# Covering a Strand and a Helix: A Minibinder for a DUF2188 Protein

An exposed β-strand poses a chemical problem: its backbone needs hydrogen-bond partners, while the nonpolar side chains around it need shelter from water. This site, on a DUF2188 domain-containing protein from Bacillota, combines strands with a helix and loops. Every structure here is computed, and every verdict on binding comes from a calculated estimate, not a measurement.

Target: MAAQKTVYHVSKRDNDGREWKVFIQGSDKVIKLFSTQKEALSYASQLCDNKNDGSYVVLHGLDGKIRKF

Starting binder, 93 residues: QKLKNFLIPIYMTVKDEEDLKKKFDEMSKDFGEFAEIFRKMKELALKMFEKVRKKGPKDELKEKLKIGENIKLRVKAKLDDGNVTFMFYIKVQ

This is the structural model for those sequences.
Amino acid sequence: MAAQKTVYHVSKRDNDGREWKVFIQGSDKVIKLFSTQKEALSYASQLCDNKNDGSYVVLHGLDGKIRKF
Amino acid sequence: QKLKNFLIPIYMTVKDEEDLKKKFDEMSKDFGEFAEIFRKMKELALKMFEKVRKKGPKDELKEKLKIGENIKLRVKAKLDDGNVTFMFYIKVQ
Repeated sequence: MAAQKTVYHVSKRDNDGREWKVFIQGSDKVIKLFSTQKEALSYASQLCDNKNDGSYVVLHGLDGKIRKF
Repeated sequence: QKLKNFLIPIYMTVKDEEDLKKKFDEMSKDFGEFAEIFRKMKELALKMFEKVRKKGPKDELKEKLKIGENIKLRVKAKLDDGNVTFMFYIKVQ
């Protein structure tokens, strides 16, 4: 019961730096920045694979907003 | 090496078919690695747009599509004050 699943978020930054950020849901901290979506997704997916506990990645695209479903 | 364990939630409100196509084209720029998924999503969304406009404002149309072995698409569409709101969930496992 000690393991907790983590929801990672991948979204495009809206400035001129590195273009894709990875962060944890509920955190105010960007874990890592990447120049491509593919790199960011691969990184976040690997984090989920390492945890192997139902963790998953939410990918944002059009407007960077998190929406309830 | 294959990407897995991710979810792409997309919300889209459109006033007509032209608006739907425009918004899909804009969105597809952000998801270039998933172009085939978005092409299939667009096809389904166009069918759903036509159907949902024939329903009442309280009705919600729901569709599911499986793409290959590991991709599931769920879509909800609702008529909302003359517009159509889509909620797309793309799950990759």

Each step changes the baseline, the best design so far. Target residues are labelled as such; all others are the binder's.

## The pairing strand and its surroundings

Step 1. F6 and I8, in the binder's first strand, rest on target V57 and L59 respectively. Helical D30 forms a salt bridge with target K12 and a backbone hydrogen bond to target Q37. True or false: with F6Y/I8W/D30S, the binder no longer binds as well as the baseline.

Prediction: true. No reliable pose emerges. The larger rings may crowd the strand, or the lost charge may matter.

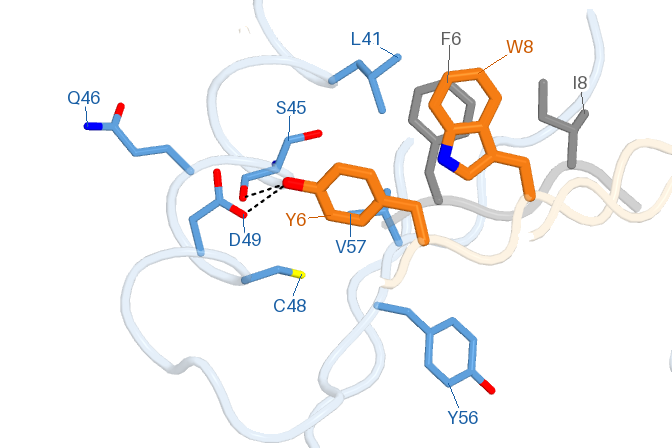
F6Y and I8W near target L41, S45 and V57, with old side chains gray, new ones orange and target residues blue. In every panel, a dashed line is a polar contact in that particular model; the text goes by what most predictions agree on, which may be fewer bonds.

Step 2. N5 touches target Y56 and pairs backbones with target V57. In a loop, F31 covers target L59 and G61, and E33 meets target K38. Does N5M/F31W/E33L improve recognition of the target?

Prediction: no, recognition worsens. The binder's placement becomes uncertain, so contacts cannot identify the cause.

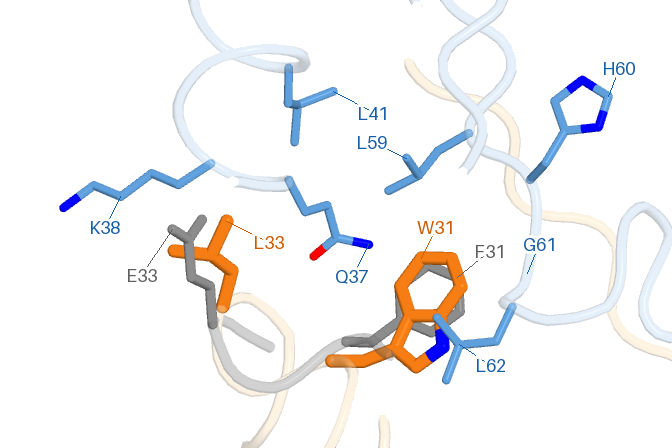
F31W and E33L beside target K38, L59 and G61.

Step 3. Loop residue K4 grazes target S45 and D49. L7 lies against target Y56 and pairs with target V57 and L59, while Y89, in the fourth strand, touches target F69. Does binding survive K4R/L7H/Y89A intact?

Prediction: yes, about intact, so the baseline stands. R4 gains a backbone hydrogen bond to target S45 and a salt bridge with target D49, H7 keeps the pairing, and A89 makes no lasting contact. Gains may offset losses.

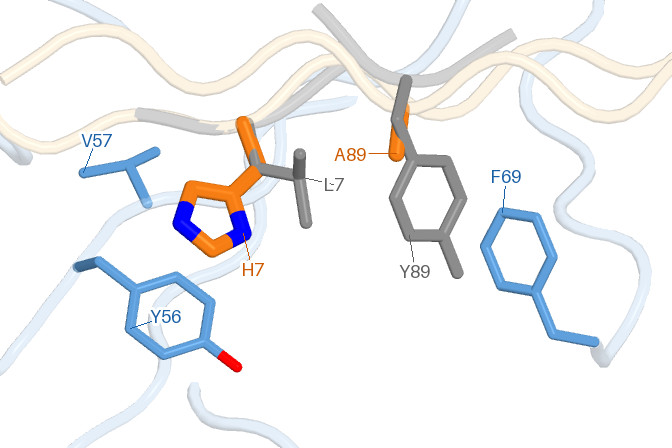
L7H and Y89A with target Y56, V57 and F69.

## Around target L62, F69 and the helix

Step 4. Helical M27 leans on target L62, and M87, in the fourth strand, on target F69. True or false: M27Y/M87L leaves binding weaker than the baseline's.

Prediction: false; it binds better, and both changes carry forward. Y27 only brushes target L62 and D63. L87 stays on target F69, where E60 and K78 join it as Y89 leaves. Leucine may allow better packing around that ring.

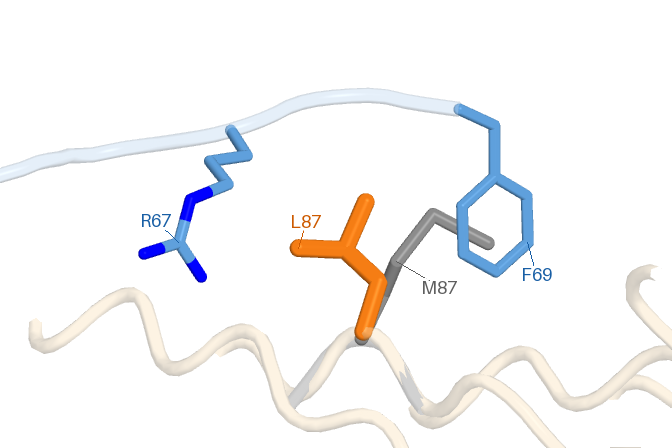
M87L beside target R67 and F69.

Step 5. P9, in the first strand, contacts target V58 and I66; T13 and D25 have no steady partners. Does P9I/T13E/D25E improve recognition?

Prediction: no, it worsens, and no dependable pose remains. Proline's rigidity may help shape the strand, though it is only one of three changes.

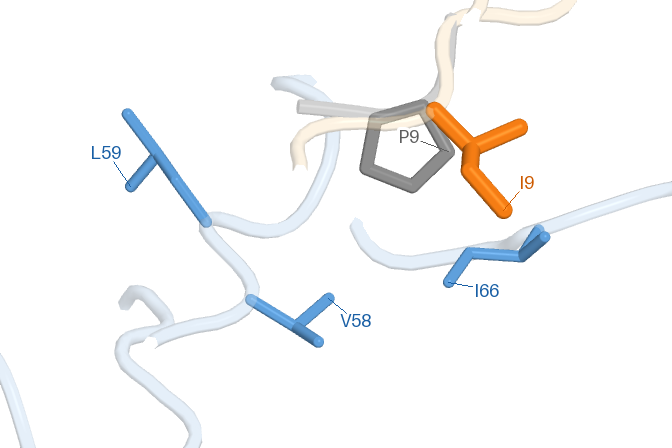
P9I overlaid on the earlier pose, near target V58, L59 and I66.

Step 6. Loop residue L3 touches target L41, and fourth-strand T85 touches target F69. D30 keeps its bond to target Q37 and rests on target L62. Does binding survive L3Y/D30Q/T85K intact?

Prediction: yes, and it improves, making this the baseline. The contacts persist, and Q30 adds a hydrogen bond to the backbone of target L62. Its longer amide side chain may help, though the credit cannot be separated.

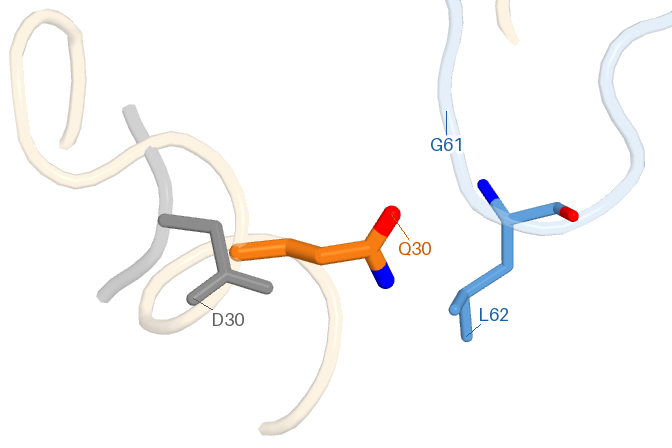
D30Q beside target G61 and L62.

Step 7. F6 now spans target L41, S45 and V57, while helical E26 has no steady contact. True or false: with F6V/E26D, binding falls below the baseline's.

Prediction: false; it improves, and both changes stay. V6 keeps only target L41, but Y3 reaches target S42 and the K4 backbone bonds to target S45. A smaller, strand-favoring side chain may let this end settle against the helix.

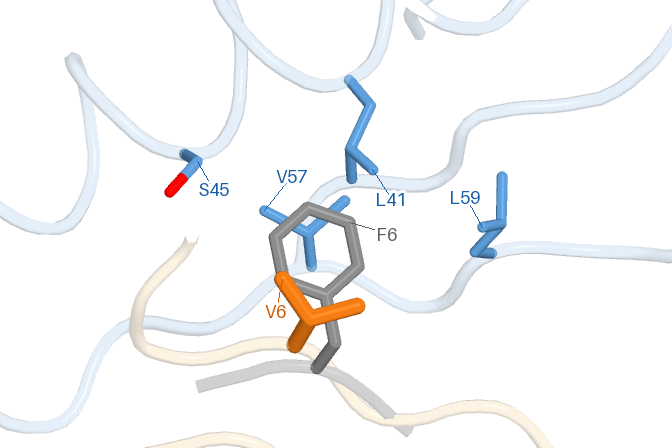
F6V among target L41, S45, V57 and L59.

## The patch around target L59

Step 8. F31 covers target L59, H60 and G61, and its loop neighbor F34 covers target L41 and L59. Does F31R/F34S improve recognition?

Prediction: no, it worsens greatly. The binder shifts, leaving R31 grazing target K68 and S34 grazing target I66. Polar side chains probably cannot replace the rings' nonpolar cover.

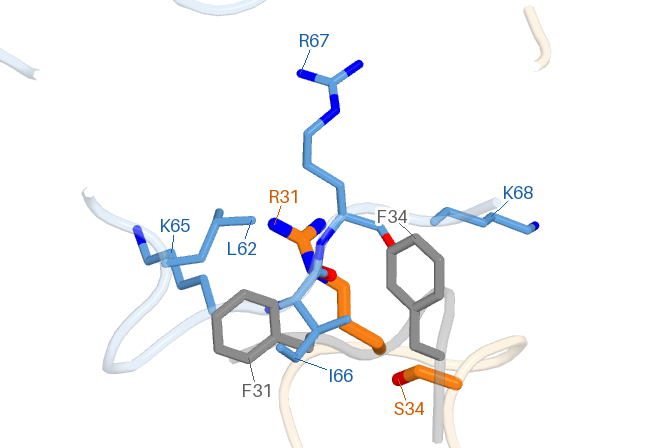
F31R and F34S near target I66 and K68, with the old binder overlaid on the new pose.

Step 9. I8 and F34 share target L59, and F34 also touches target L41. Does binding survive I8S/F34W intact?

Prediction: no, it weakens sharply. S8 still meets target L59, but the pose shifts, W34 lands on target L62, and Q30 loses its hydrogen bonds. Shape probably matters as well as nonpolar character.

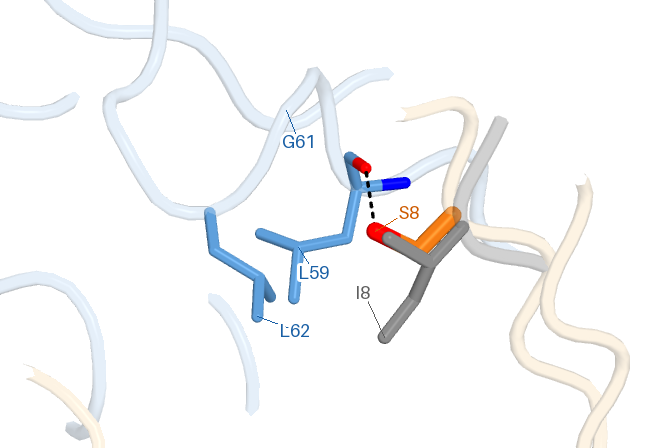
I8S near target L59, G61 and L62.

Step 10. I8 sits on target L59, and fourth-strand F86 scarcely reaches target F69. True or false: I8V/F86V binds less well than the baseline.

Prediction: true, although both contacts remain. Valine may fill less space against target L59, or losing F86 may loosen the binder's own fold.

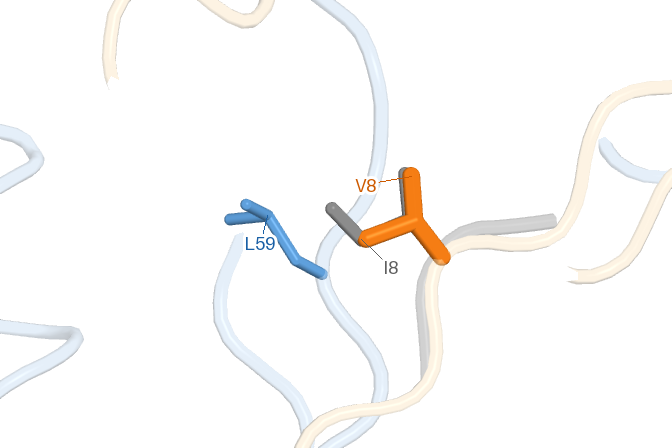
I8V against target L59.

## Across the sheet and its flanking loops

Step 11. First-strand Y11 lies on target R67 and F69, Q30 bonds to target Q37 and L62, and helical A35 has no steady contact. Does Y11P/Q30D/A35V improve recognition?

Prediction: no, it worsens. D30 retains both bonds and V35 stays uninvolved, but P11 only skims target R67. Proline removes a ring and a backbone donor, a plausible cost.

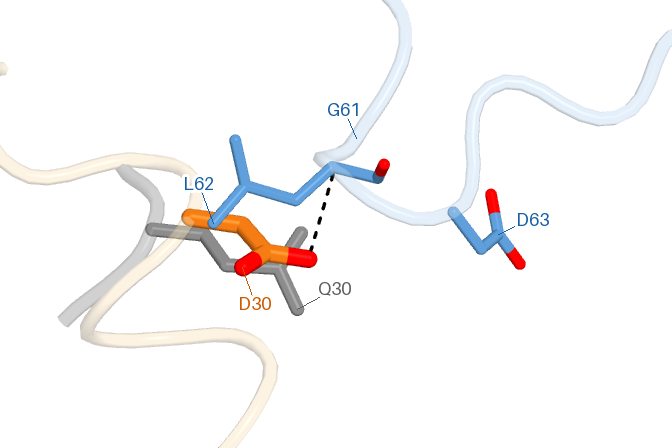
Q30D beside target G61, L62 and D63.

Step 12. L7 touches target Y56 while pairing with the target strand, and Y27 just reaches target D63. Does binding survive L7F/Y27E intact?

Prediction: yes, essentially unchanged; neither change is kept. F7 still pairs but trades target Y56 for V58, and E27 bonds to the backbone of target L62. Contacts lost by Y3, K4 and Y11 may cancel any gain.

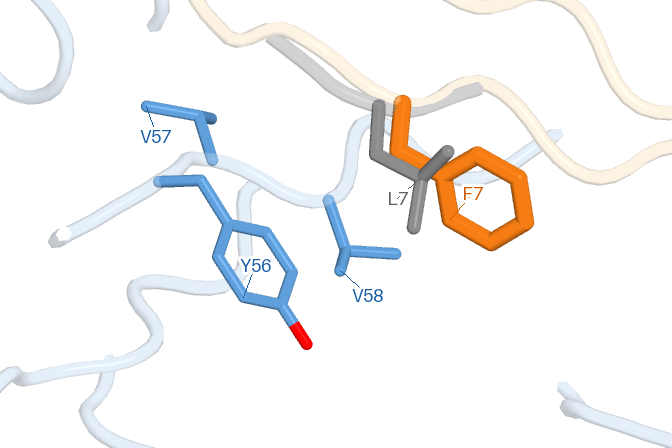
L7F with target Y56, V57 and V58.

Step 13. E33 meets target K38, L87 rests on target F69, and K85 grazes that ring. True or false: E33F/K85E/L87I weakens binding.

Prediction: true. F33 spreads over target Q37, K38 and L41, and I87 stays on target F69, but E85 disengages. F34 loses target L59, and Y11 and E60 lose target F69 as Y89 returns. The added ring may disturb better packing nearby.

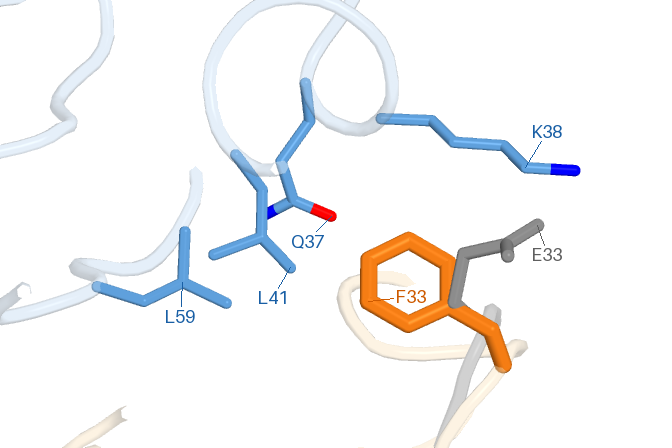
E33F among target Q37, K38, L41 and L59.

Step 14. The K4 backbone bonds to target S45, third-strand K76 touches target F69, and helical D19 has no steady partner. Does K4S/D19E/K76R improve recognition?

Prediction: yes, and this becomes the baseline. S4 and R76 preserve those contacts, and E19 stays uninvolved. Y11 leaves target F69, but K78 gains a hydrogen bond to its backbone, which may explain the improvement.

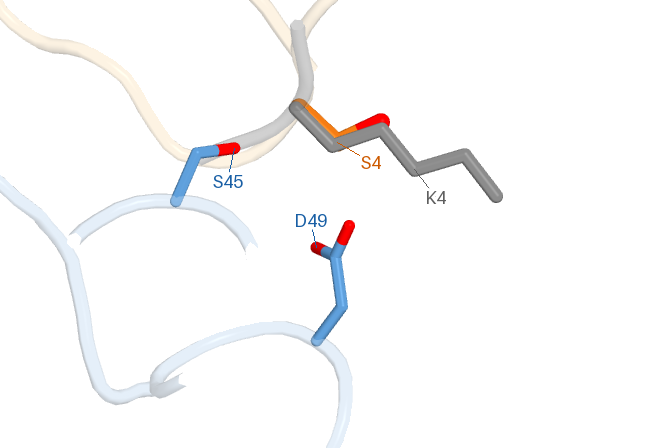
K4S near target S45 and D49.

Step 15. Terminal Q1 has no steady contact, L7 touches target Y56, and F31 covers target L59 through G61. Does binding survive Q1N/L7T/F31L intact?

Prediction: no, it weakens greatly. N1 brushes target K38, T7 still pairs but loses target Y56, and L31 hardly reaches the patch. Q30 also loses its bond to target Q37. As in step 8, the missing F31 ring is a likely contributor.

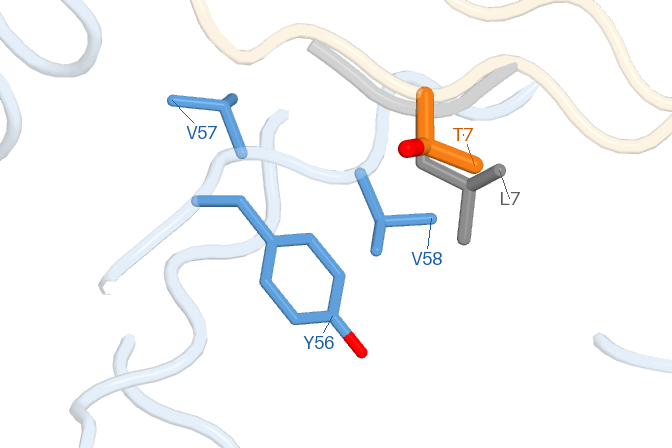
L7T beside target Y56, V57 and V58.

Step 16. P9 rests on target V58, and loop residue N70 has no steady contact. True or false: P9I/N70D binds less well than the baseline.

Prediction: true. D70 stays uninvolved, but the pose differs, with I9 touching target L41 and pairing with target V57, formerly N5's partner. Proline lacks a backbone NH, so it may discourage this alternative alignment.

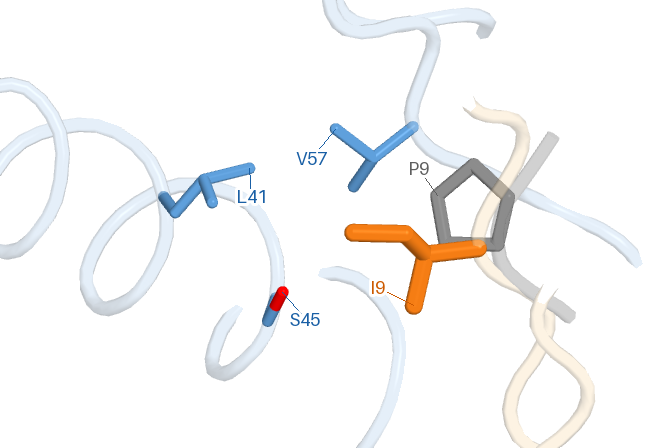
P9I near target L41, S45 and V57, with the old binder overlaid on the new pose.

## What the target wants

The best design comes from step 14. It carries L3Y/K4S/F6V/D19E/E26D/M27Y/D30Q/K76R/T85K/M87L and is predicted to bind far better than the start, with a confidently modelled interface.

Final binder: QKYSNVLIPIYMTVKDEEELKKKFDDYSKQFGEFAEIFRKMKELALKMFEKVRKKGPKDELKEKLKIGENIKLRVRAKLDDGNVKFLFYIKVQ

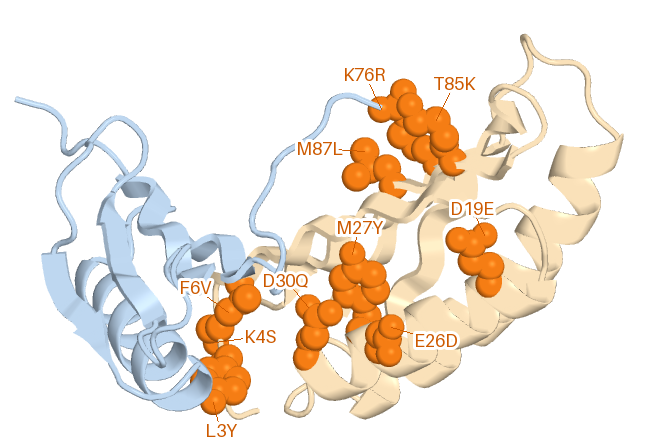
The final complex, target pale blue and binder pale orange, with changed side chains as orange spheres.

The predictions favor a strand whose N5 and L7 backbones pair with target V57 and L59, followed by proline at 9. Position 7 accommodates histidine or phenylalanine in the combinations tried. Around target L41 and L59, they favor compact V6 and closely fitting nonpolar I8, F31 and F34.

At the edges, the preferred combination has Y3 on the target helix, Y11 on target R67, and Q30 hydrogen-bonding to target Q37 and L62. Target F69 is surrounded by L87 and the long side chains of E60, R76 and K78.

Avoid replacing I8, P9, F31 or F34: every variant that does so is predicted to bind less well, whether the substitute is smaller, larger or polar. Because all changes come in groups, these preferences remain inferences about individual positions.